The target is an RNase A-like domain-containing protein from Geobacillus stearothermophilus.

Target sequence: MAKHVAQTDNDLIKRANGKEKSDATSYTNKNTAISVIDKTIKQNAEDIANWLLNTDIDTKTLLYTSKESIGKGVYRGEKNVHRDIRQAVTVLKRDPSAKEGFIILTSFPVLKWRGK

Starting binder: DLEEVLKNILIEIVEQFANGKKVSIEELVKRLRKLNFSKRIRRRIRNFLKVIVRLVRLFLRADGGDFSDEELRRLLRIVRRLLVKFLNKIKRQ

Predicted structure:
Amino acid sequence: MAKHVAQTDNDLIKRANGKEKSDATSYTNKNTAISVIDKTIKQNAEDIANWLLNTDIDTKTLLYTSKESIGKGVYRGEKNVHRDIRQAVTVLKRDPSAKEGFIILTSFPVLKWRGK
Amino acid sequence: DLEEVLKNILIEIVEQFANGKKVSIEELVKRLRKLNFSKRIRRRIRNFLKVIVRLVRLFLRADGGDFSDEELRRLLRIVRRLLVKFLNKIKRQ
């Protein structure tokens, strides 16, 4: 989570061109991340309940699309910063000890969602 | 009748949360003991109720502890659909 919140342009460029060779994104700030995660869970609440009740799959990936910008990012291998990202992914992991039955494994804005 | 009992329990869960009260899954499960279900069926009902309580709690957190009438109706529709799916699975057993 920390690497996806309030990161500078240089942080993102460095990550996008680092050894993992992956896109690098960041929510604008912590309040934006919390709001997006809450809205993602609420919007997908029925799917989450079905996932918990009717499957044994360990993780669940949720997409949220915002009407407003939620962050910025850099495509892997590039240096241009895209400042108007409106989609986010949140990954849940089963945790029977957690109050909700799951924890937030990760959440981050996405430059291009492939839905697979 | 299991469907009617569960409908009333689900409405109660939503109402207790809307009034700022805590919900005890153990007390809800105790009420089901008198309905002569198998141990397997009671376990599945318990798990279902746990998920419903968790769902309602998430709705309250997202709305800042207040339910608008619109959000309450939306939550009840979701809970109703989950109940139908659950009952269909029980019937196939």
């Amino acid at each position: 989570m920390a690497k996806h919140v309030a990161q500078t342009d240089n942080d993102l460029i460095k990550r996008a061109n680092g050894k993992e060779k992956s896109d690098a994104t960041s929510y604008t700030n912590k309040n934006t991340a919390i709001s997006v995660i809450d809205k993602t869970i609420k919007q997908n609440a029925e799917d989450i309940a079905n996932w918990l009740l009717n499957t044994d799959i360990d993780t669940k990936t949720l997409l949220y699309t915002s009407k407003e910008s939620i962050g910025k990012g850099v495509y892997r291998g590039e240096k241009n910063v895209h400042r108007d990202i409106r989609q986010a992914v949140t990954v849940l992991k089963r945790d029977p000890s957690a109050k909700e039955g799951f924890i937030i494994l990760t959440s981050f804005p996405v430059l291009k969602w492939r839905g697979k | 009748d299991l469907e009617e009992v569960l409908k009333n329990i689900l409405i109660e869960i939503v109402e207790q949360f809307a009034n700022g009260k805590k919900v005890s899954i153990e007390e809800l499960v105790k009420r089901l003991r008198k309905l002569n279900f198998s141990k397997r069926i009671r376990r599945r009902i318990r798990n279902f109720l746990k998920v419903i309580v968790r769902l309602v709690r998430l709705f309250l957190r997202a709305d800042g502890g207040d339910f608008s009438d619109e959000e309450l109706r939306r939550l009840l529709r979701i809970v109703r659909r989950l109940l139908v799916k659950f009952l269909n699975k029980i019937k196939r057993q």

All structures and changes in binding described here are computational predictions, and none has been checked by experiment.

The first step makes R57->N + I90->L in the starting binder, which serves as the reference, and predicted binding is essentially unchanged. In helix 3, R57 lies against target K99, positive charge beside positive charge, whereas N57 has no lasting contact. Position 90, in helix 4, is off the interface either way. Reduced repulsion may offset lost packing. Neither mutation is kept.

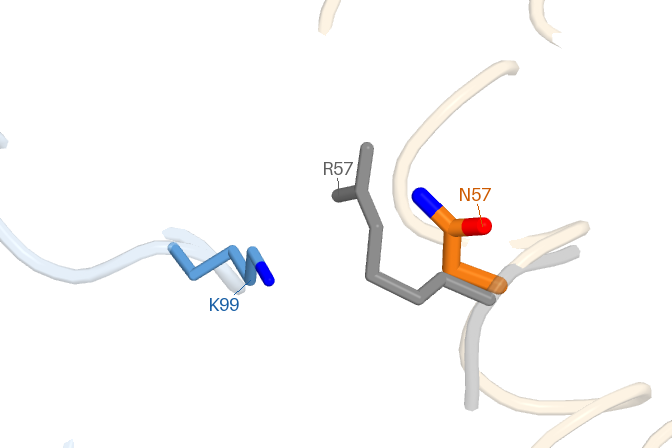
R57->N beside target K99, with the old side chain in gray, the new one in orange and the target in blue. Each close-up shows one of several predicted models, with close polar atoms joined by dashes; only those that persist from model to model count as bonds in the text.

L75->T, in helix 4, gives a predicted loss. L75 has no stable contact with the target, yet the variant cannot be placed on it with confidence. Contacts do not explain this, though the leucine may support the binder's own fold.

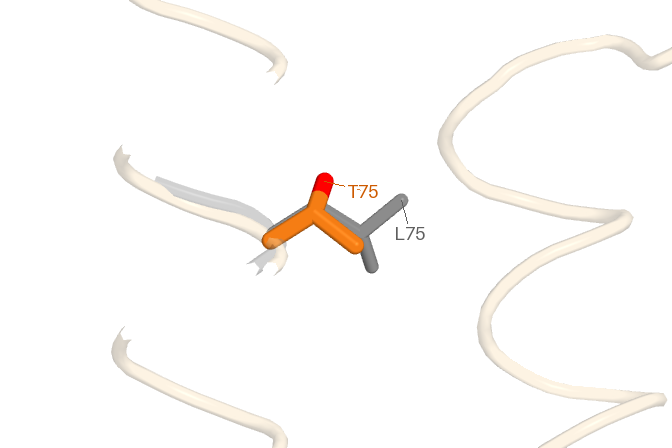
L75->T, with no target residue near enough to show.

With R33->N, in helix 2, the prediction stays about level. Neither side chain engages the target, and although binder R74 drops its hydrogen bond to the backbone of target K42, there is no evident cost. The reference stands.

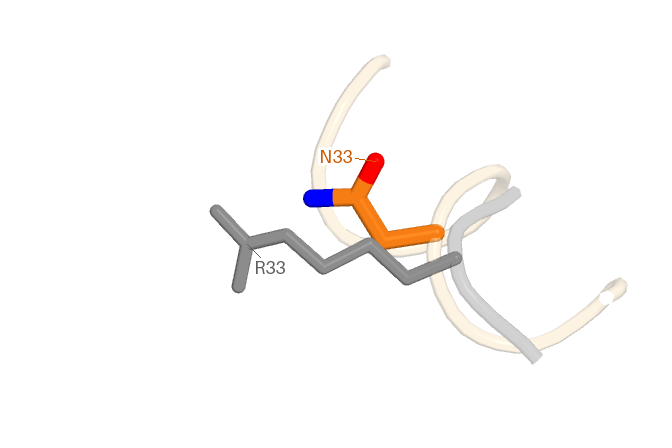
R33->N, with the old binder overlaid on the new pose and no target residue nearby.

R74->Q, in helix 4, is predicted to be roughly neutral. The arginine hydrogen-bonds to the backbone of target K42 but also sits near that lysine's positive charge. Glutamine gives up both, which may cancel out, while binder A62 and D63 settle against target D38 and K42, respectively. R74 is retained.

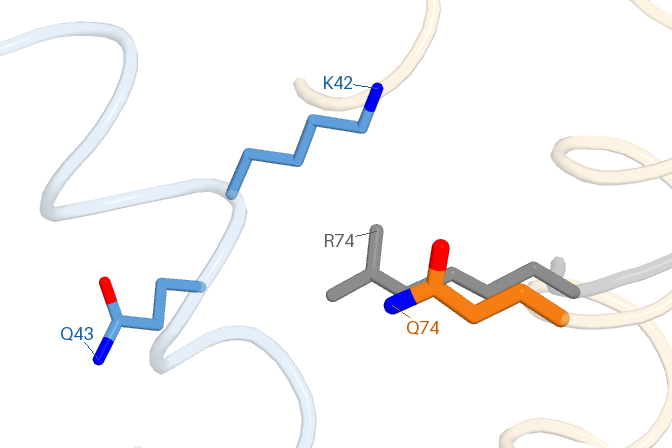
R74->Q with target K42 and Q43.

The next step, L58->I + D66->R, brings a large predicted gain. In helix 3, L58 rests on target I41, E100 and F102, and I58 keeps the hydrophobic partners, I41 and F102. Loop position 66 has no lasting contact before or after. Nearby, binder R54 moves its hydrogen bond from the backbone of target K99 to that of P96, and binder R57 bonds to the K99 backbone instead. Branched isoleucine may fit the hydrophobic patch better, but its effect cannot be separated from the charge reversal at 66. This variant becomes the reference.

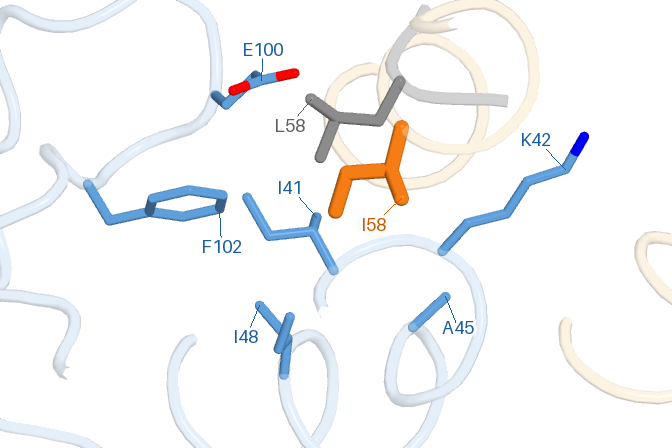
L58->I among target I41, K42, A45, I48, E100 and F102.

Combining R57->A + E71->A + R74->Y + L82->F leads to a large predicted loss. In the reference, R57 hydrogen-bonds to the target backbone at K99, and R74 does so at K42 and Q43. Along helix 4, E71 forms a salt bridge with target K42, and L82 grazes target A49 and N50. The variant yields no reliable complex. Removing several polar links is a plausible cause, as is extra bulk at 82.

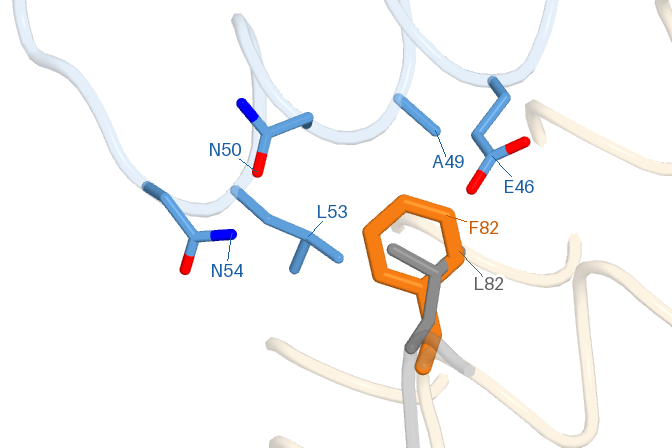
L82->F with target E46, A49, N50, L53 and N54.

F59->W, in helix 3, results in a predicted loss. Phenylalanine sits on target A45, and the larger tryptophan also reaches target K42. However, binder R57 loses its hydrogen bond, R54 switches its own back to target K99, and binder R61 leaves target I41. The bigger ring seems to add contact at its neighbours' expense.

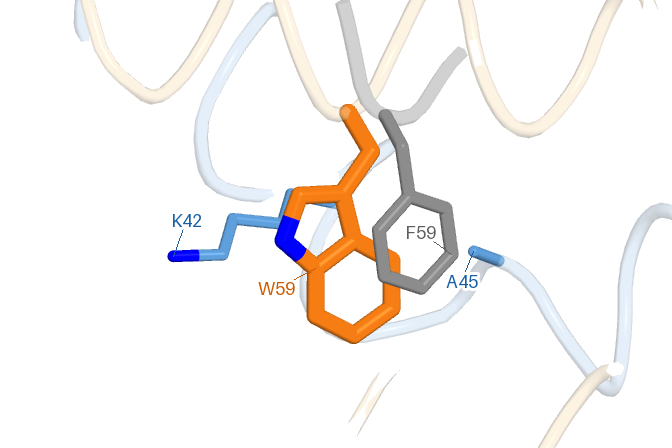
F59->W next to target K42 and A45.

For R61->M, in the loop after helix 3, the outcome is a predicted loss. R61 lies against target D38 and I41 and forms salt bridges with target D38 and E100. Methionine keeps none of this, which suggests that a long side chain needs a positive charge to hold its place between these acids.

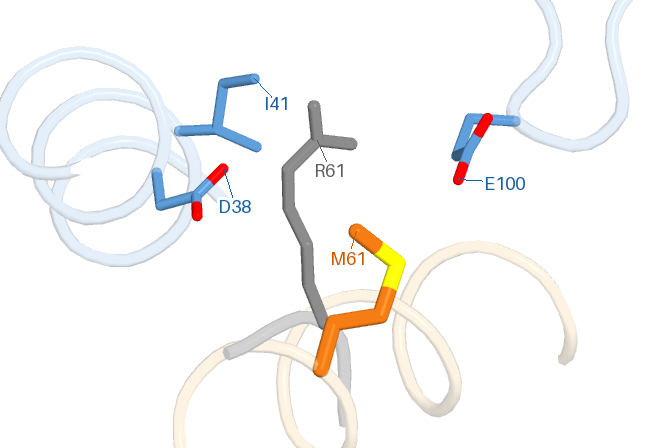
R61->M with target D38, I41 and E100.

F48->L, in helix 3, produces a predicted gain and is carried forward. Both side chains lean on target L53, and the only change elsewhere is that binder D63 loses its salt bridge with target K42. The contacts do not account for the improvement; leucine may simply nest against L53 more easily than a flat ring.

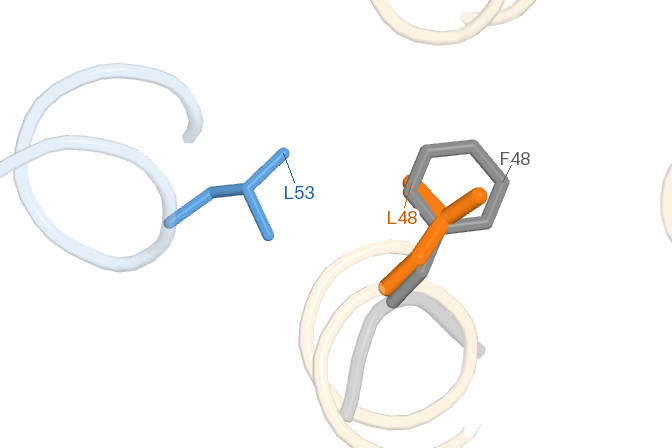
F48->L beside target L53.

A step pairing L48->Y + L82->D gives a large predicted loss. In the reference these leucines cover target L53 and A49, respectively, and the variant has no trustworthy bound arrangement. Burying an aspartate against alanine is likely to be costly, and tyrosine returns a ring to position 48, but either mutation could be responsible.

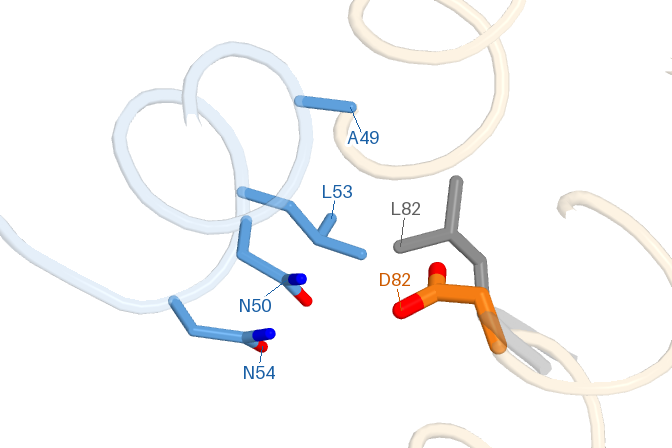
L82->D overlaid on the earlier design's pose, with target A49, N50, L53 and N54.

R54->Q, in helix 3, yields a predicted gain. Arginine hydrogen-bonds to the backbone of target P96 and lies along E100 and G101 in the same target loop, while glutamine keeps only the E100 contact. Elsewhere, the backbone of binder F59 bonds to target K42, binder D63 regains its salt bridge with that lysine, and binder A62 meets target D38. The shorter side chain may let this neighbouring stretch seat better. Q54 joins the reference.

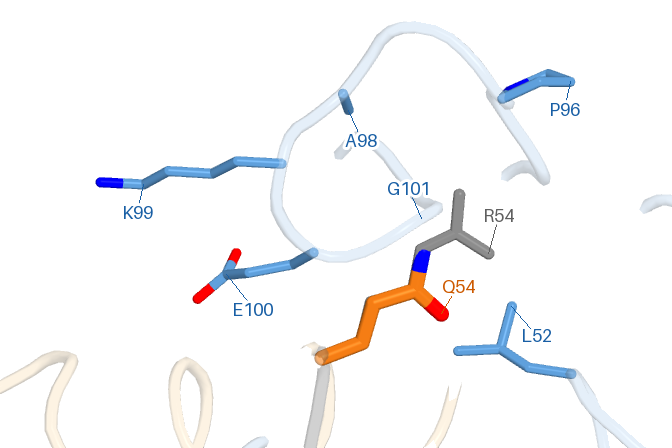
R54->Q with target L52, P96, A98, K99, E100 and G101.

Together, Q54->L + R61->H + A62->P + K85->R cause a large predicted loss. L54 touches target F102 as well as E100. In helix 4, where K85 only brushes target N50, R85 hydrogen-bonds to it and pairs with target E46. Against these additions, H61 and P62 let go of the target, losing the loop's hold on target D38, I41 and E100, and binder I58 comes off target I48 and F102. The result agrees with R61->M, although proline or L54 may also disturb the fit.

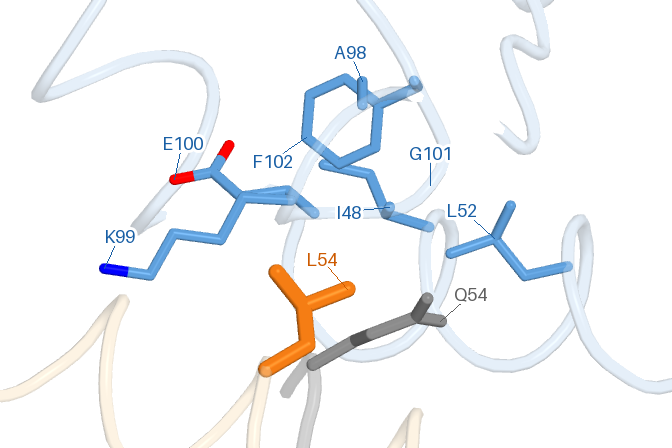
Q54->L among target I48, L52 and A98 through F102.

F59->L + L82->G comes out as a large predicted loss. In the reference, F59 covers target A45, its backbone bonding to target K42, and L82 covers target A49. No dependable complex emerges with the smaller residues. Both mutations remove hydrophobic bulk opposite these alanines, and glycine may also loosen helix 4, but their shares are unknown.

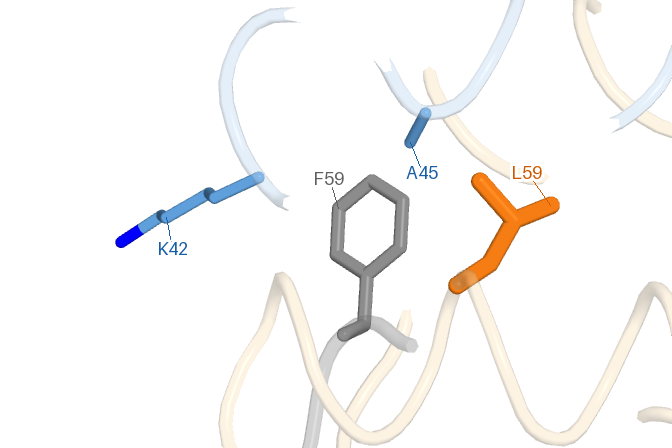
F59->L next to target K42 and A45.

From R81->Y, in helix 4, comes a predicted loss. Tyrosine rests against target E46 as arginine does, but cannot form the salt bridge. Since no other contact changes, the charge pair is the likely reason to prefer arginine.

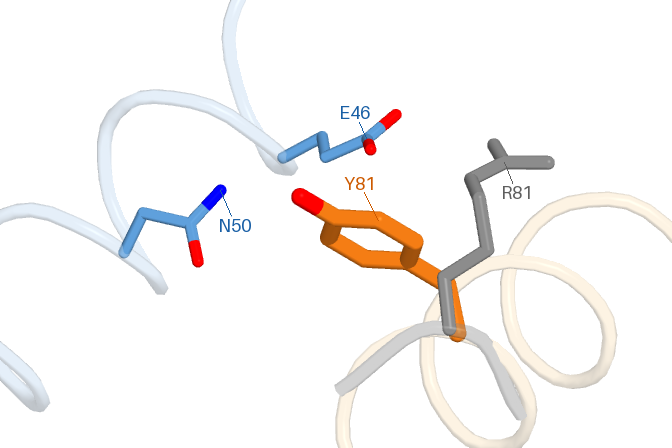
R81->Y with target E46 and N50.

V5->A + R74->Y shows a predicted loss. Position 5, in helix 1, stays clear of the target. Y74 merely skims target K42 and Q43, whose backbones accept hydrogen bonds from R74. Binder F59 also loses its bond to target K42, and binder R61 and A62 stop packing against target D38. Because glutamine at 74 is tolerated in the starting binder, the missing arginine bonds may not be the whole cause: the bulky ring or an effect of A5 on the fold could contribute.

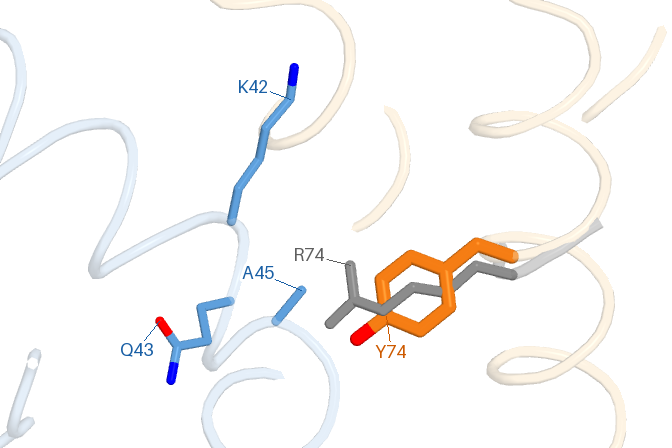
R74->Y with target K42, Q43 and A45.

The mutation E71->R, in helix 4, brings a large predicted loss. Glutamate pairs with target K42, and with arginine there the binder finds no convincing position on the target. The reversal probably turns an attraction into a repulsion.

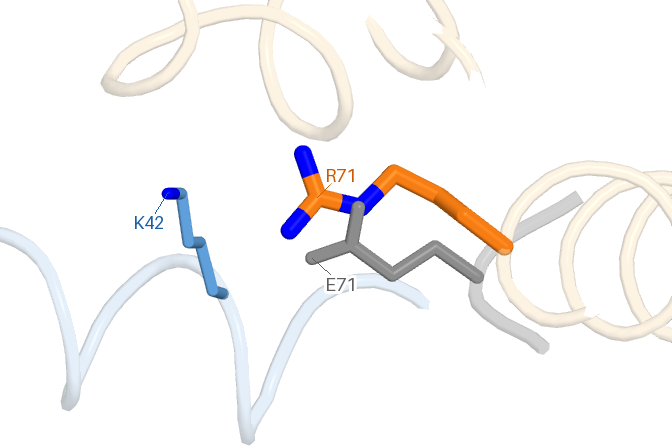
E71->R beside target K42.

N8->D + R40->K + N47->H + R57->N gives a predicted gain and becomes the reference. Positions 8, in helix 1, and 40, in helix 3, remain off the interface. Further along helix 3, N47 hardly reaches target L53, whereas H47 lies against it and hydrogen-bonds to the backbone of target L52. N57 preserves the arginine's packing and backbone hydrogen bond at target K99 without its positive charge, and adds contact with target E100. Binder L48, I58 and L82 also pick up contact with target L53, E100 and N50, respectively. H47 and N57 are plausible contributors, but neither is tested alone, and R57->N is part of the neutral first step.

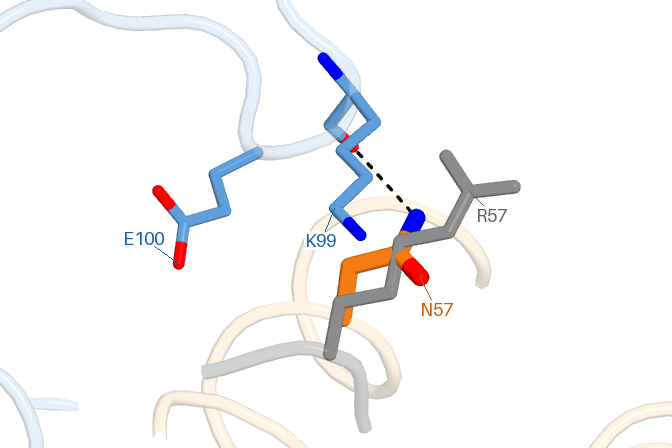
R57->N with target K99 and E100.

The best design overall carries N8->D + R40->K + N47->H + F48->L + R54->Q + R57->N + L58->I + D66->R, a large predicted gain over the start, with a confidently modelled interface.

Final binder: DLEEVLKDILIEIVEQFANGKKVSIEELVKRLRKLNFSKKIRRRIRHLLKVIVQLVNIFLRADGGRFSDEELRRLLRIVRRLLVKFLNKIKRQ

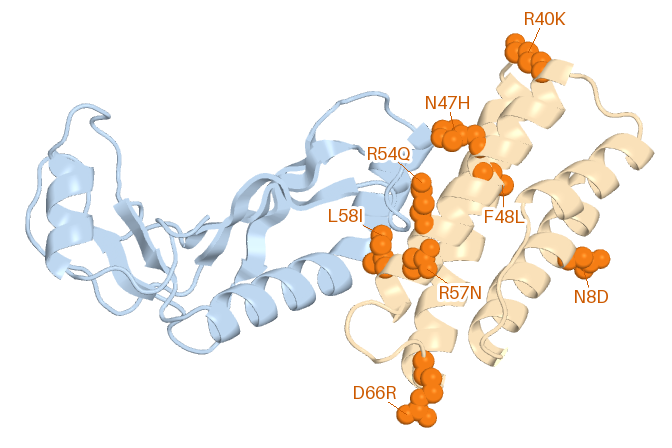
The final complex, with the target in pale blue, the binder in pale orange and side chains that differ from the start as orange spheres.

Against this target, the predictions favor a hydrophobic centre supplied by binder helices 3 and 4. Binder L48 and V51 cover the area around target L53, binder L55 and F59 cover target A45, binder I58 meets target I41, I48 and F102, and binder L82 covers target A49. Fit appears to count for more than size, since leucine is preferred to phenylalanine at 48, and phenylalanine to tryptophan at 59.

Around that centre they favor complementary charges: arginine at 61 for target D38 and E100, glutamate at 71 for target K42, and arginine at 81 for target E46. Neutral polar side chains suit the target loop around K99 and E100, with direct support for glutamine at 54. Asparagine at 57 and histidine at 47 both bond to the target backbone, but are supported only in combination.

The predictions argue against removing or reversing the charges at 61, 71 and 81, and against threonine at 75, even though that position is off the interface. Tyrosine at 74 and replacements of L82 also deserve caution, as each appears only in combinations with a predicted loss.